User: The target is Biotin attachment protein.

Target sequence: MAEISFPLPDLGEGLIEATVLEWLVAEGEQIERNHPLVEVETTKSAVELPSPQAGKVVKIYGGPGDIIKVGEPLIVFEVPDDTAGIVGTVPKEEAPKRRVRLTAALDDED

Starting nanobody sequence: EVQLVESGGGLVQPGRSLTLSCAASGFTSSFYWMGWYRQAPGKQRELVAAIEDILELLADSVKGRFTISRDNAKNSIYLQMNSLRPEDTALYYCALIFGDFGRGIEEDDLYWGQGTQVTVSS

Here is the predicted structure of the unmutated complex.
């Protein structure tokens, strides 16, 4: 198993911290990417932060009323550390497989 | 084409440190992980550490001893390996990873470097 640490992300506009309002997940819970994690309050507004990855919640930092700075740990997920179908192969010359999705998501001005 | 250029491997004594580096090029994605896998003799390749923009992954076996960092301007990652042990002896592969670790990483999601050998021995 491996752990992914998710810090409080850059909230924009020079904001350096946020106050935890409410956790929307609990330790031990299996969640999906984009699942609501936590509502935080900045000097500008309340913001609901989505999960950046799927995983099992193993550590939550801070409770309601606590201040967390941008870059400080917010939540830790546990994820599988094995790769299905991996056999030690080294593909050297293949382009990324997600070209269709990437083309639609890229900001190509042409 | 995707290219990964690794360096930093070597032979060191237990308790010493090494820094591995990897530079990536030849792709146009804005969402991806870069990281390190390792393969010891007689074992399957295992994930060691990975980093995406602000997300960091560390395997339980190296937590507290290894750290990973990224220089986005150079599209490079670095693995700082402290307090090395004989069991860290392995071929270390840089990887470019397009996927979600929580859902599982498939072979199609991975691009590999050639590997750099780390040997920890008296």
């Amino acid at each position: 198993m491996a752990e992914i640490s998710f810090p409080l992300p850059d909230l924009g506009e020079g904001l350096i911290e946020a106050t935890v309002l409410e956790w929307l997940v609990a330790e031990g819970e299996q969640i999906e990417r984009n699942h609501p994690l936590v509502e935080v309050e900045t000097t500008k507004s309340a913001v609901e932060l989505p999960s950046p990855q799927a995983g099992k919640v193993v550590k939550i930092y801070g409770g309601p009323g606590d201040i967390i700075k941008v870059g400080e740990p917010l939540i830790v997920f546990e994820v599988p550390d094995d790769t299905a179908g991996i056999v030690g192969t080294v593909p050297k010359e293949e382009a990324p497989k997600r070209r269709v999705r990437l083309t639609a998501a890229l900001d190509d001005e042409d | 084409e995707v290219q990964l250029v690794e360096s930093g491997g070597g032979l060191v004594q237990p308790g010493r440190s090494l820094t591995l580096s990897c530079a990536a090029s030849g792709f146009t994605s804005s969402f991806y992980w870069m990281g390190w896998y390792r393969q010891a003799p007689g074992k399957q390749r295992e994930l060691v550490a990975a980093i995406e923009d602000i997300l960091e992954l560390l395997a339980d076996s190296v937590k507290g001893r290894f750290t990973i960092s990224r220089d986005n301007a150079k599209n490079s990652i670095y693995l700082q390996m402290n307090s090395l042990r004989p069991e860290d002896t392995a071929l270390y592969y840089c990887a470019l990873i397009f996927g979600d670790f929580g859902r599982g990483i498939e072979e199609d999601d991975l691009y590999w470097g050639q590997g750099t050998q780390v040997t920890v021995s008296s």

Reply: Every effect described here rests on how a structure prediction model rates the interface, so structures and outcomes alike are computed, not measured.

User: The first trial is Gly102Asp, in the binder's CDR3. The glycine only grazes the target's Gln53, Ala54, Val79 and Pro80. What does an aspartate do there?

Reply: It is expected to hurt, so the starting design remains the parent sequence, on which the next mutation is made. The variant cannot be placed on the target with confidence. Glycine may be needed because space is tight, or because the loop takes a shape that other residues adopt less easily.

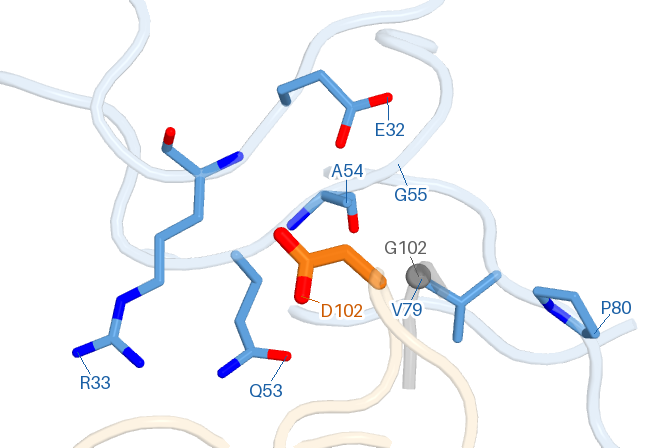
Gly102Asp is overlaid on the parent's pose, with the old residue gray, the new one orange and target residues, including Gln53, Ala54, Val79 and Pro80, blue. Throughout, dashed lines are the polar contacts of just the one model drawn; the description keeps to bonds found in a majority of the models.

User: In CDR1, Phe31 lies against the target's Arg33. How does Phe31Asn fare?

Reply: This mutation is expected to help, and the variant becomes the parent sequence. Asn31 makes no lasting contact with the target. Elsewhere, the binder's Val2 now meets target Leu102, and its Phe27 and Tyr32 meet target Leu106, while the salt bridge from binder Arg103 to target Glu32 is lost. The benefit may be indirect, with removal of the bulky ring letting nearby residues settle differently.

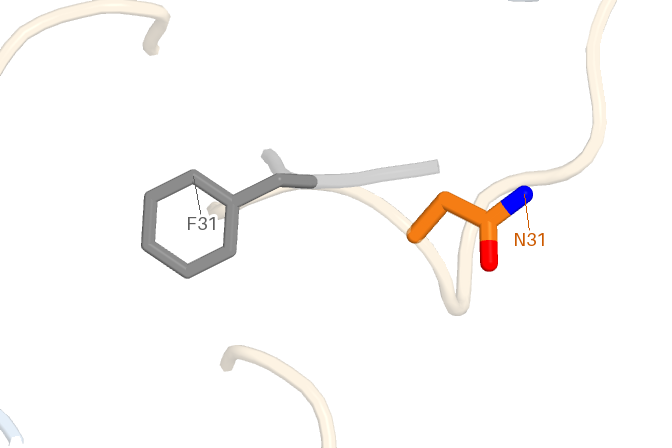
Phe31Asn is shown with the old binder overlaid on the new pose and no target residue near enough to draw.

User: What about Asp108Val? This CDR3 aspartate has only a glancing contact with the target's Lys97.

Reply: Valine is expected to hurt badly, and it is not kept. No reliable pose emerges. The aspartate may offer a useful negative charge near the lysine, or it may support the shape of CDR3, but so light a contact does not by itself explain so large a loss.

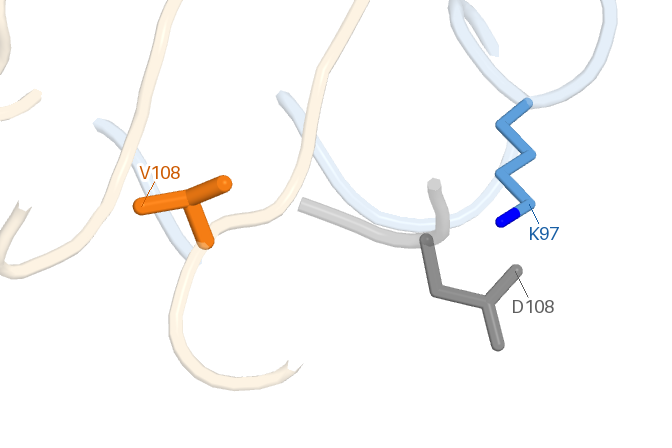
Asp108Val is overlaid on the parent's pose beside target Lys97.

User: Phe101, also in CDR3, rests on the target's Ile4, Val79 and Thr83. What happens with Phe101Leu?

Reply: The change is expected to hurt, so Phe101 stays. Leucine only brushes the target's Ile4, Gln53, Val79 and Pro80, and binder Lys63 stops packing against target Glu3. Although leucine is still hydrophobic, it probably cannot fill this largely nonpolar patch as the broad aromatic ring does.

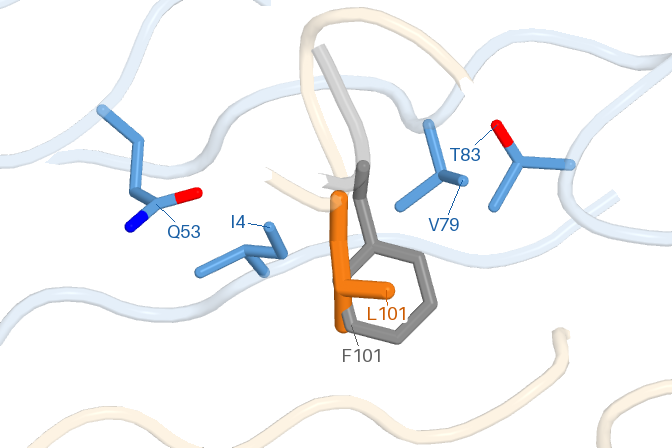
Phe101Leu is shown among target Ile4, Gln53, Val79 and Thr83.

User: Glu56 in CDR2 forms a backbone-to-backbone hydrogen bond with the target's Ser5. What is the effect of Glu56Ile?

Reply: It is expected to hurt, and the parent sequence is unchanged. Ile56 keeps the hydrogen bond, but the binder shifts, and its Phe27 and Tyr32 lose contact with target Leu106. A backbone bond does not make the side chain irrelevant: this position may prefer a flexible, charged residue to a hydrophobic one.

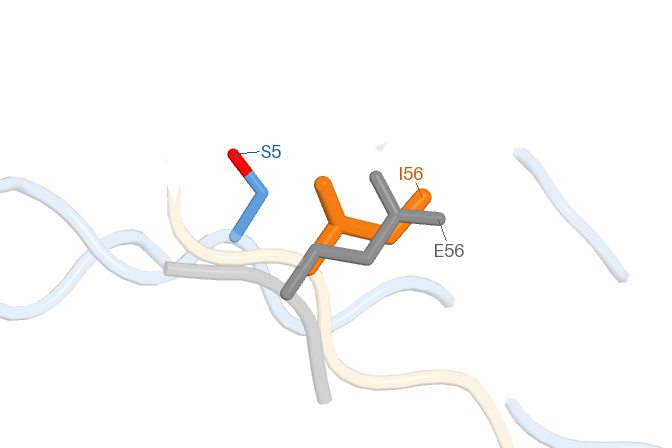
Glu56Ile is shown next to target Ser5.

User: In the parent sequence, Asp100 of CDR3 makes a salt bridge with the target's Arg33. How does Asp100Gly compare?

Reply: Glycine is expected to hurt a great deal, and the aspartate is retained. The prediction gives no trustworthy arrangement of the two proteins. Losing the carboxylate that pairs with the arginine is a likely cause, and glycine may also loosen the loop.

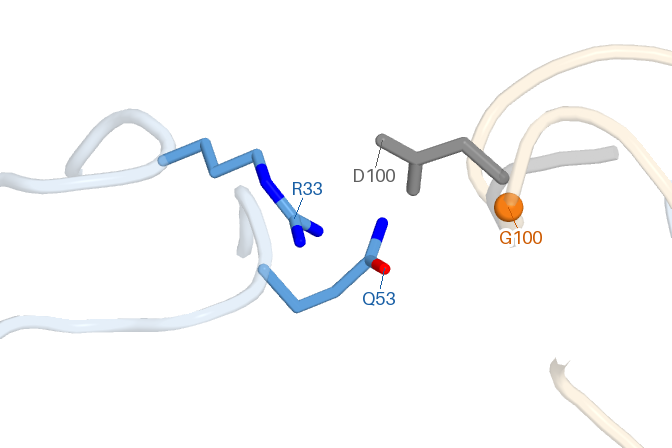
Asp100Gly is shown with target Arg33 and Gln53.

User: Leu57 in CDR2 sits against the target's Ala2 and Ile4. What does Leu57Ile do?

Reply: This swap is expected to hurt severely, so Leu57 remains. The variant has no dependable pose from which to read contacts. Isoleucine has the same atoms as leucine but branches closer to the backbone, which suggests that the fit against this target strand depends on shape as well as hydrophobicity.

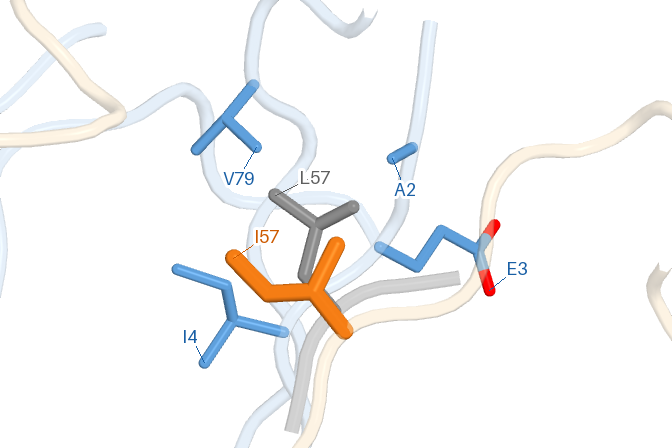
Leu57Ile is shown with target Ala2, Glu3, Ile4 and Val79.

User: Glu56Tyr returns to the binder residue whose backbone bonds to the target's Ser5. How does tyrosine do?

Reply: It is expected to hurt greatly and is not carried forward. This time the binder cannot be confidently positioned at all. Both isoleucine and tyrosine remove a negative charge and add nonpolar bulk, so either feature could be responsible, with the large ring perhaps harder to accommodate.

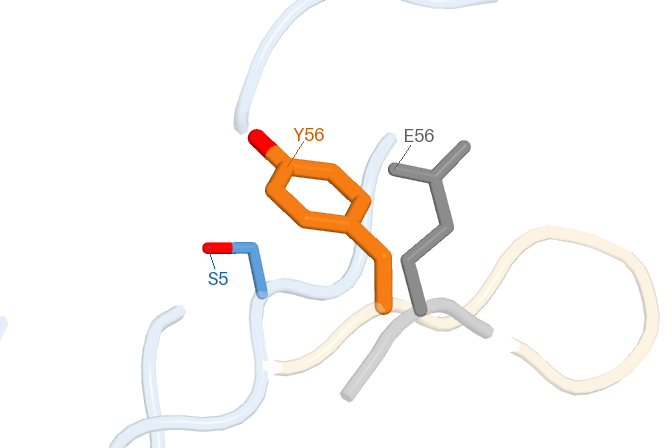
Glu56Tyr is shown beside target Ser5.

User: And Asp108Tyr, at the CDR3 aspartate that lightly touches the target's Lys97?

Reply: Tyrosine is expected to hurt a lot, leaving the parent sequence as it is. The modelled complex is too uncertain to interpret. Since a small branched residue and a large aromatic one both do poorly, the loss of aspartate itself, possibly its charge, seems more important than the size of its replacement.

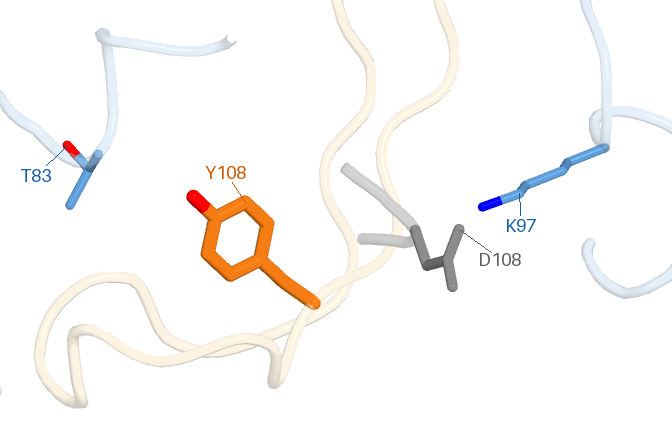
Asp108Tyr is overlaid on the parent's pose near target Thr83 and Lys97.

User: Asp100Ser puts a small polar residue in place of the binder's salt-bridge partner for target Arg33. What is predicted?

Reply: The mutation is expected to hurt substantially, and Asp100 stays. No convincing pose is found. Serine can form hydrogen bonds and is less flexible than glycine, so the missing negative charge looks like the common cause of the two results.

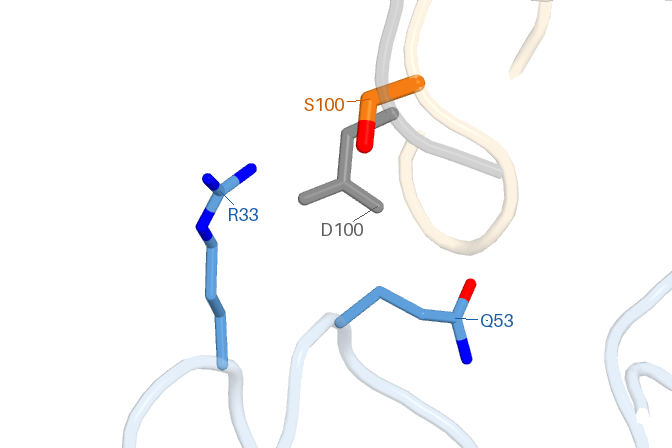
Asp100Ser is shown with target Arg33 and Gln53.

User: Ile54 in CDR2 nestles against the target's Phe6, Pro7 and Pro9. What follows from Ile54Leu?

Reply: Leucine is expected to hurt, so it is left out. It reaches the same three target residues, but the binder's pose moves. The contacts alone do not explain the decline; isoleucine's shape may simply match these rings better.

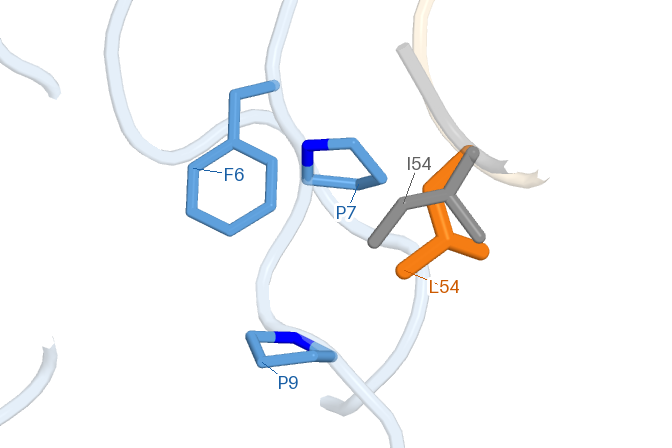
Ile54Leu is shown against target Phe6, Pro7 and Pro9.

User: How about Ile54Tyr, facing that same target patch of Phe6, Pro7 and Pro9?

Reply: That is also expected to hurt, and the parent sequence keeps Ile54. The variant's placement is uncertain. Aromatic rings often pack well with proline and phenylalanine, but together with the leucine result, this suggests a site suited to a compact side chain branched near the backbone.

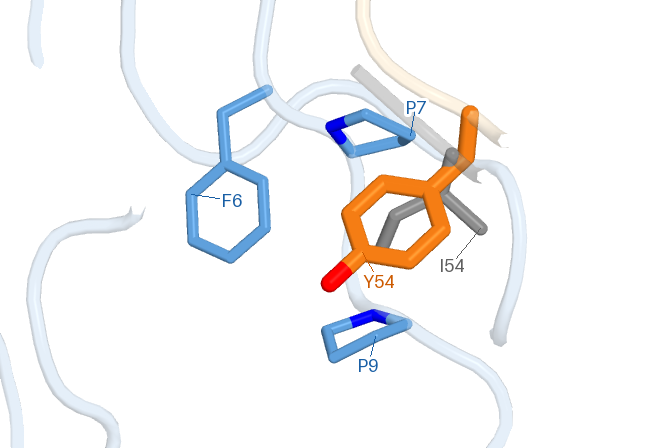
Ile54Tyr is shown with target Phe6, Pro7 and Pro9.

User: Leu110 in CDR3 leans on the target's Ile86. What does Leu110Ile bring?

Reply: It is expected to help, and it joins Phe31Asn in the parent sequence. Ile110 lies against target Ala84 instead, and the pose shifts. The binder's Phe27 and Tyr32 lose target Leu106, and its Leu96 loses target Leu102. The altered branching may seat CDR3 better along this target loop, and the contacts with those two target leucines appear dispensable.

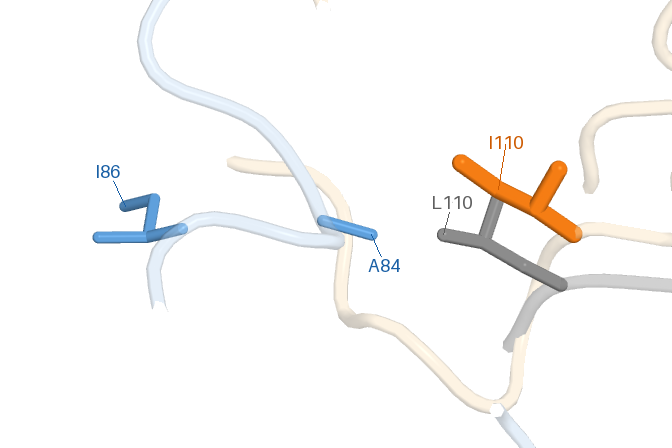
Leu110Ile is shown with target Ala84 and Ile86.

User: In this new parent sequence, binder Asp100 still pairs with target Arg33. What is the outcome of Asp100Lys?

Reply: Reversing the charge is expected to hurt heavily, so the mutation is dropped. There is no reliable pose. Lysine cannot make the salt bridge and would put a positive charge near the arginine, probably replacing attraction with repulsion.

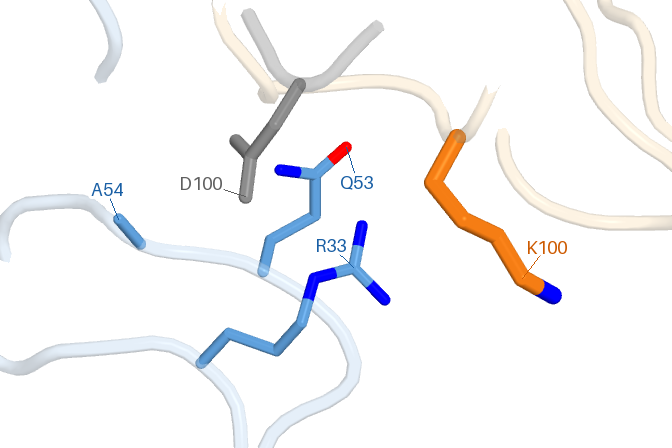
Asp100Lys is overlaid on the parent's pose near target Arg33, Gln53 and Ala54.

User: What does Asp100Gly do at that same salt bridge, now that the binder carries Ile110?

Reply: Once again it is expected to hurt badly, and the parent sequence stands. The binder has no well-defined position on the target. The apparent need for aspartate holds in both backgrounds, consistent with its charge being important.

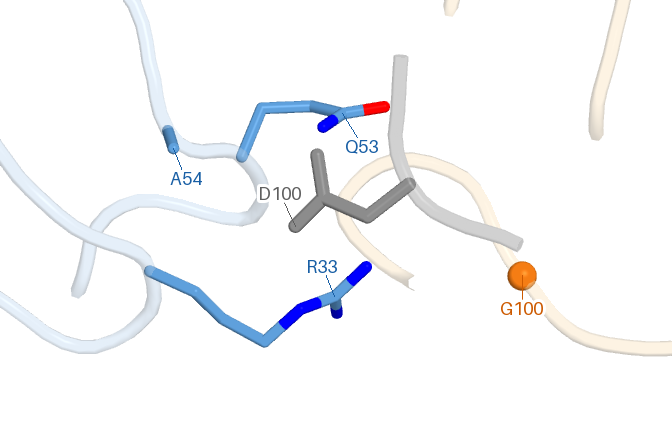
Asp100Gly is overlaid on the parent's pose with target Arg33, Gln53 and Ala54.

User: Leu58 in CDR2 shares a backbone hydrogen bond with the target's Glu3. How does Leu58Phe turn out?

Reply: Phenylalanine is expected to hurt and is not adopted. The hydrogen bond survives, but the pose changes and binder Asp60 no longer rests on target Met1. The larger ring may nudge this stretch of the binder away from the start of the target chain.

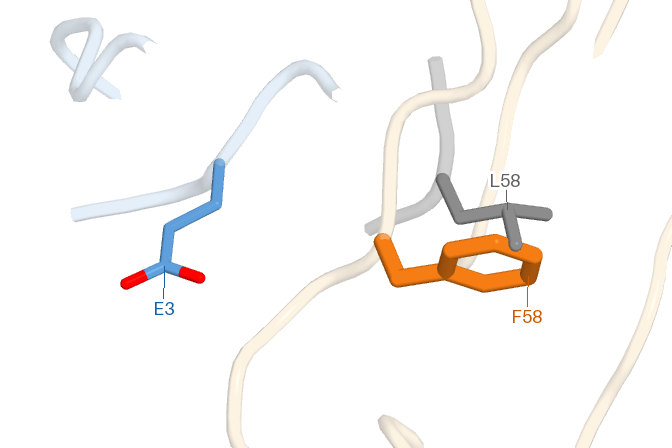
Leu58Phe is shown beside target Glu3.

User: And Leu58Ile, at the same backbone link to target Glu3?

Reply: This one is expected to help, and it enters the parent sequence. Ile58 keeps the hydrogen bond while the pose shifts. Isoleucine favors an extended backbone more than leucine or phenylalanine does, which might steady the pairing with the target strand, though the contacts do not establish a cause.

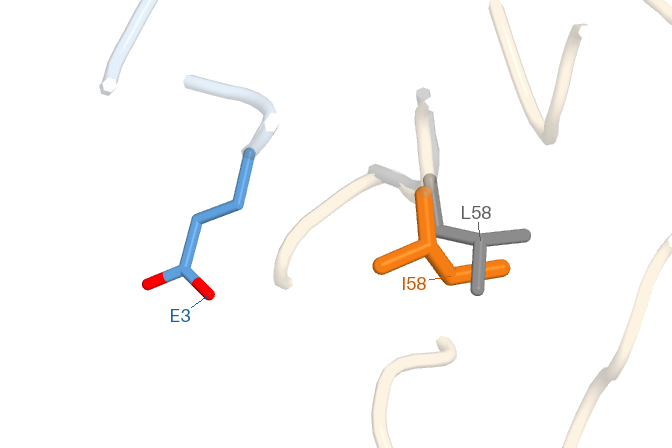
Leu58Ile is shown beside target Glu3.

User: Which variant ranks best overall?

Reply: The one combining Phe31Asn, Leu110Ile and Leu58Ile. Together these mutations are expected to help greatly relative to the start, although confidence in the predicted interface is only moderate.

Its sequence is: EVQLVESGGGLVQPGRSLTLSCAASGFTSSNYWMGWYRQAPGKQRELVAAIEDILELIADSVKGRFTISRDNAKNSIYLQMNSLRPEDTALYYCALIFGDFGRGIEEDDIYWGQGTQVTVSS

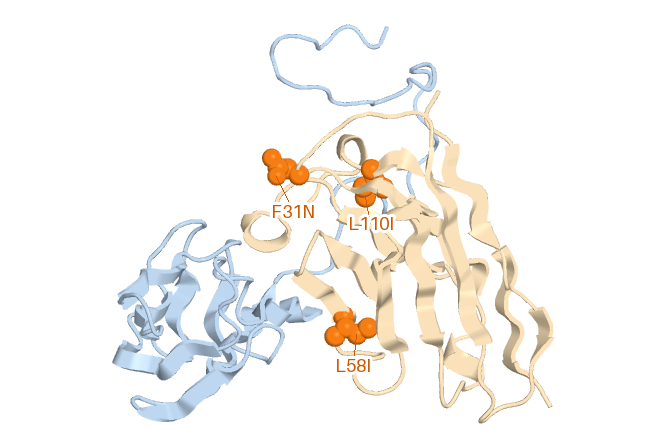
The whole final complex shows the target in pale blue and the binder in pale orange, with the side chains of Asn31, Ile58 and Ile110 as orange spheres.

User: What does this target want from a binder?

Reply: The predictions favor a CDR2 that runs along the target's first strand, with binder positions 56 and 58 bonding through their backbones to target Ser5 and Glu3. Glutamate is preferred at 56 and isoleucine at 58. Hydrophobic side chains surround these bonds: binder Ile54 covers target Phe6, Pro7 and Pro9, and binder Leu57 covers target Ala2 and Ile4. The binder's Trp33 and Leu55 also contact target Ile4, though no trial varies them.

In CDR3, the predictions favor aspartate at 100 and 108, phenylalanine at 101 against target Val79, glycine at 102 and isoleucine at 110. Binder Asp100 pairs with target Arg33 in intermediate designs but lies against target Gln53 in the final one, so the salt bridge may be only part of its role. In the final model, binder Arg103 again pairs with target Glu32, and binder Ile105 and Glu107 form backbone bonds with target Ala84. In CDR1, asparagine is preferred to phenylalanine at 31.

The predictions argue against removing the binder's acidic side chains at 56, 100 or 108, putting aromatic rings at 54, 56 or 58, shrinking Phe101, or replacing Gly102 with aspartate. They also warn against treating leucine and isoleucine as interchangeable: isoleucine is favored at 54, 58 and 110, and leucine at 57.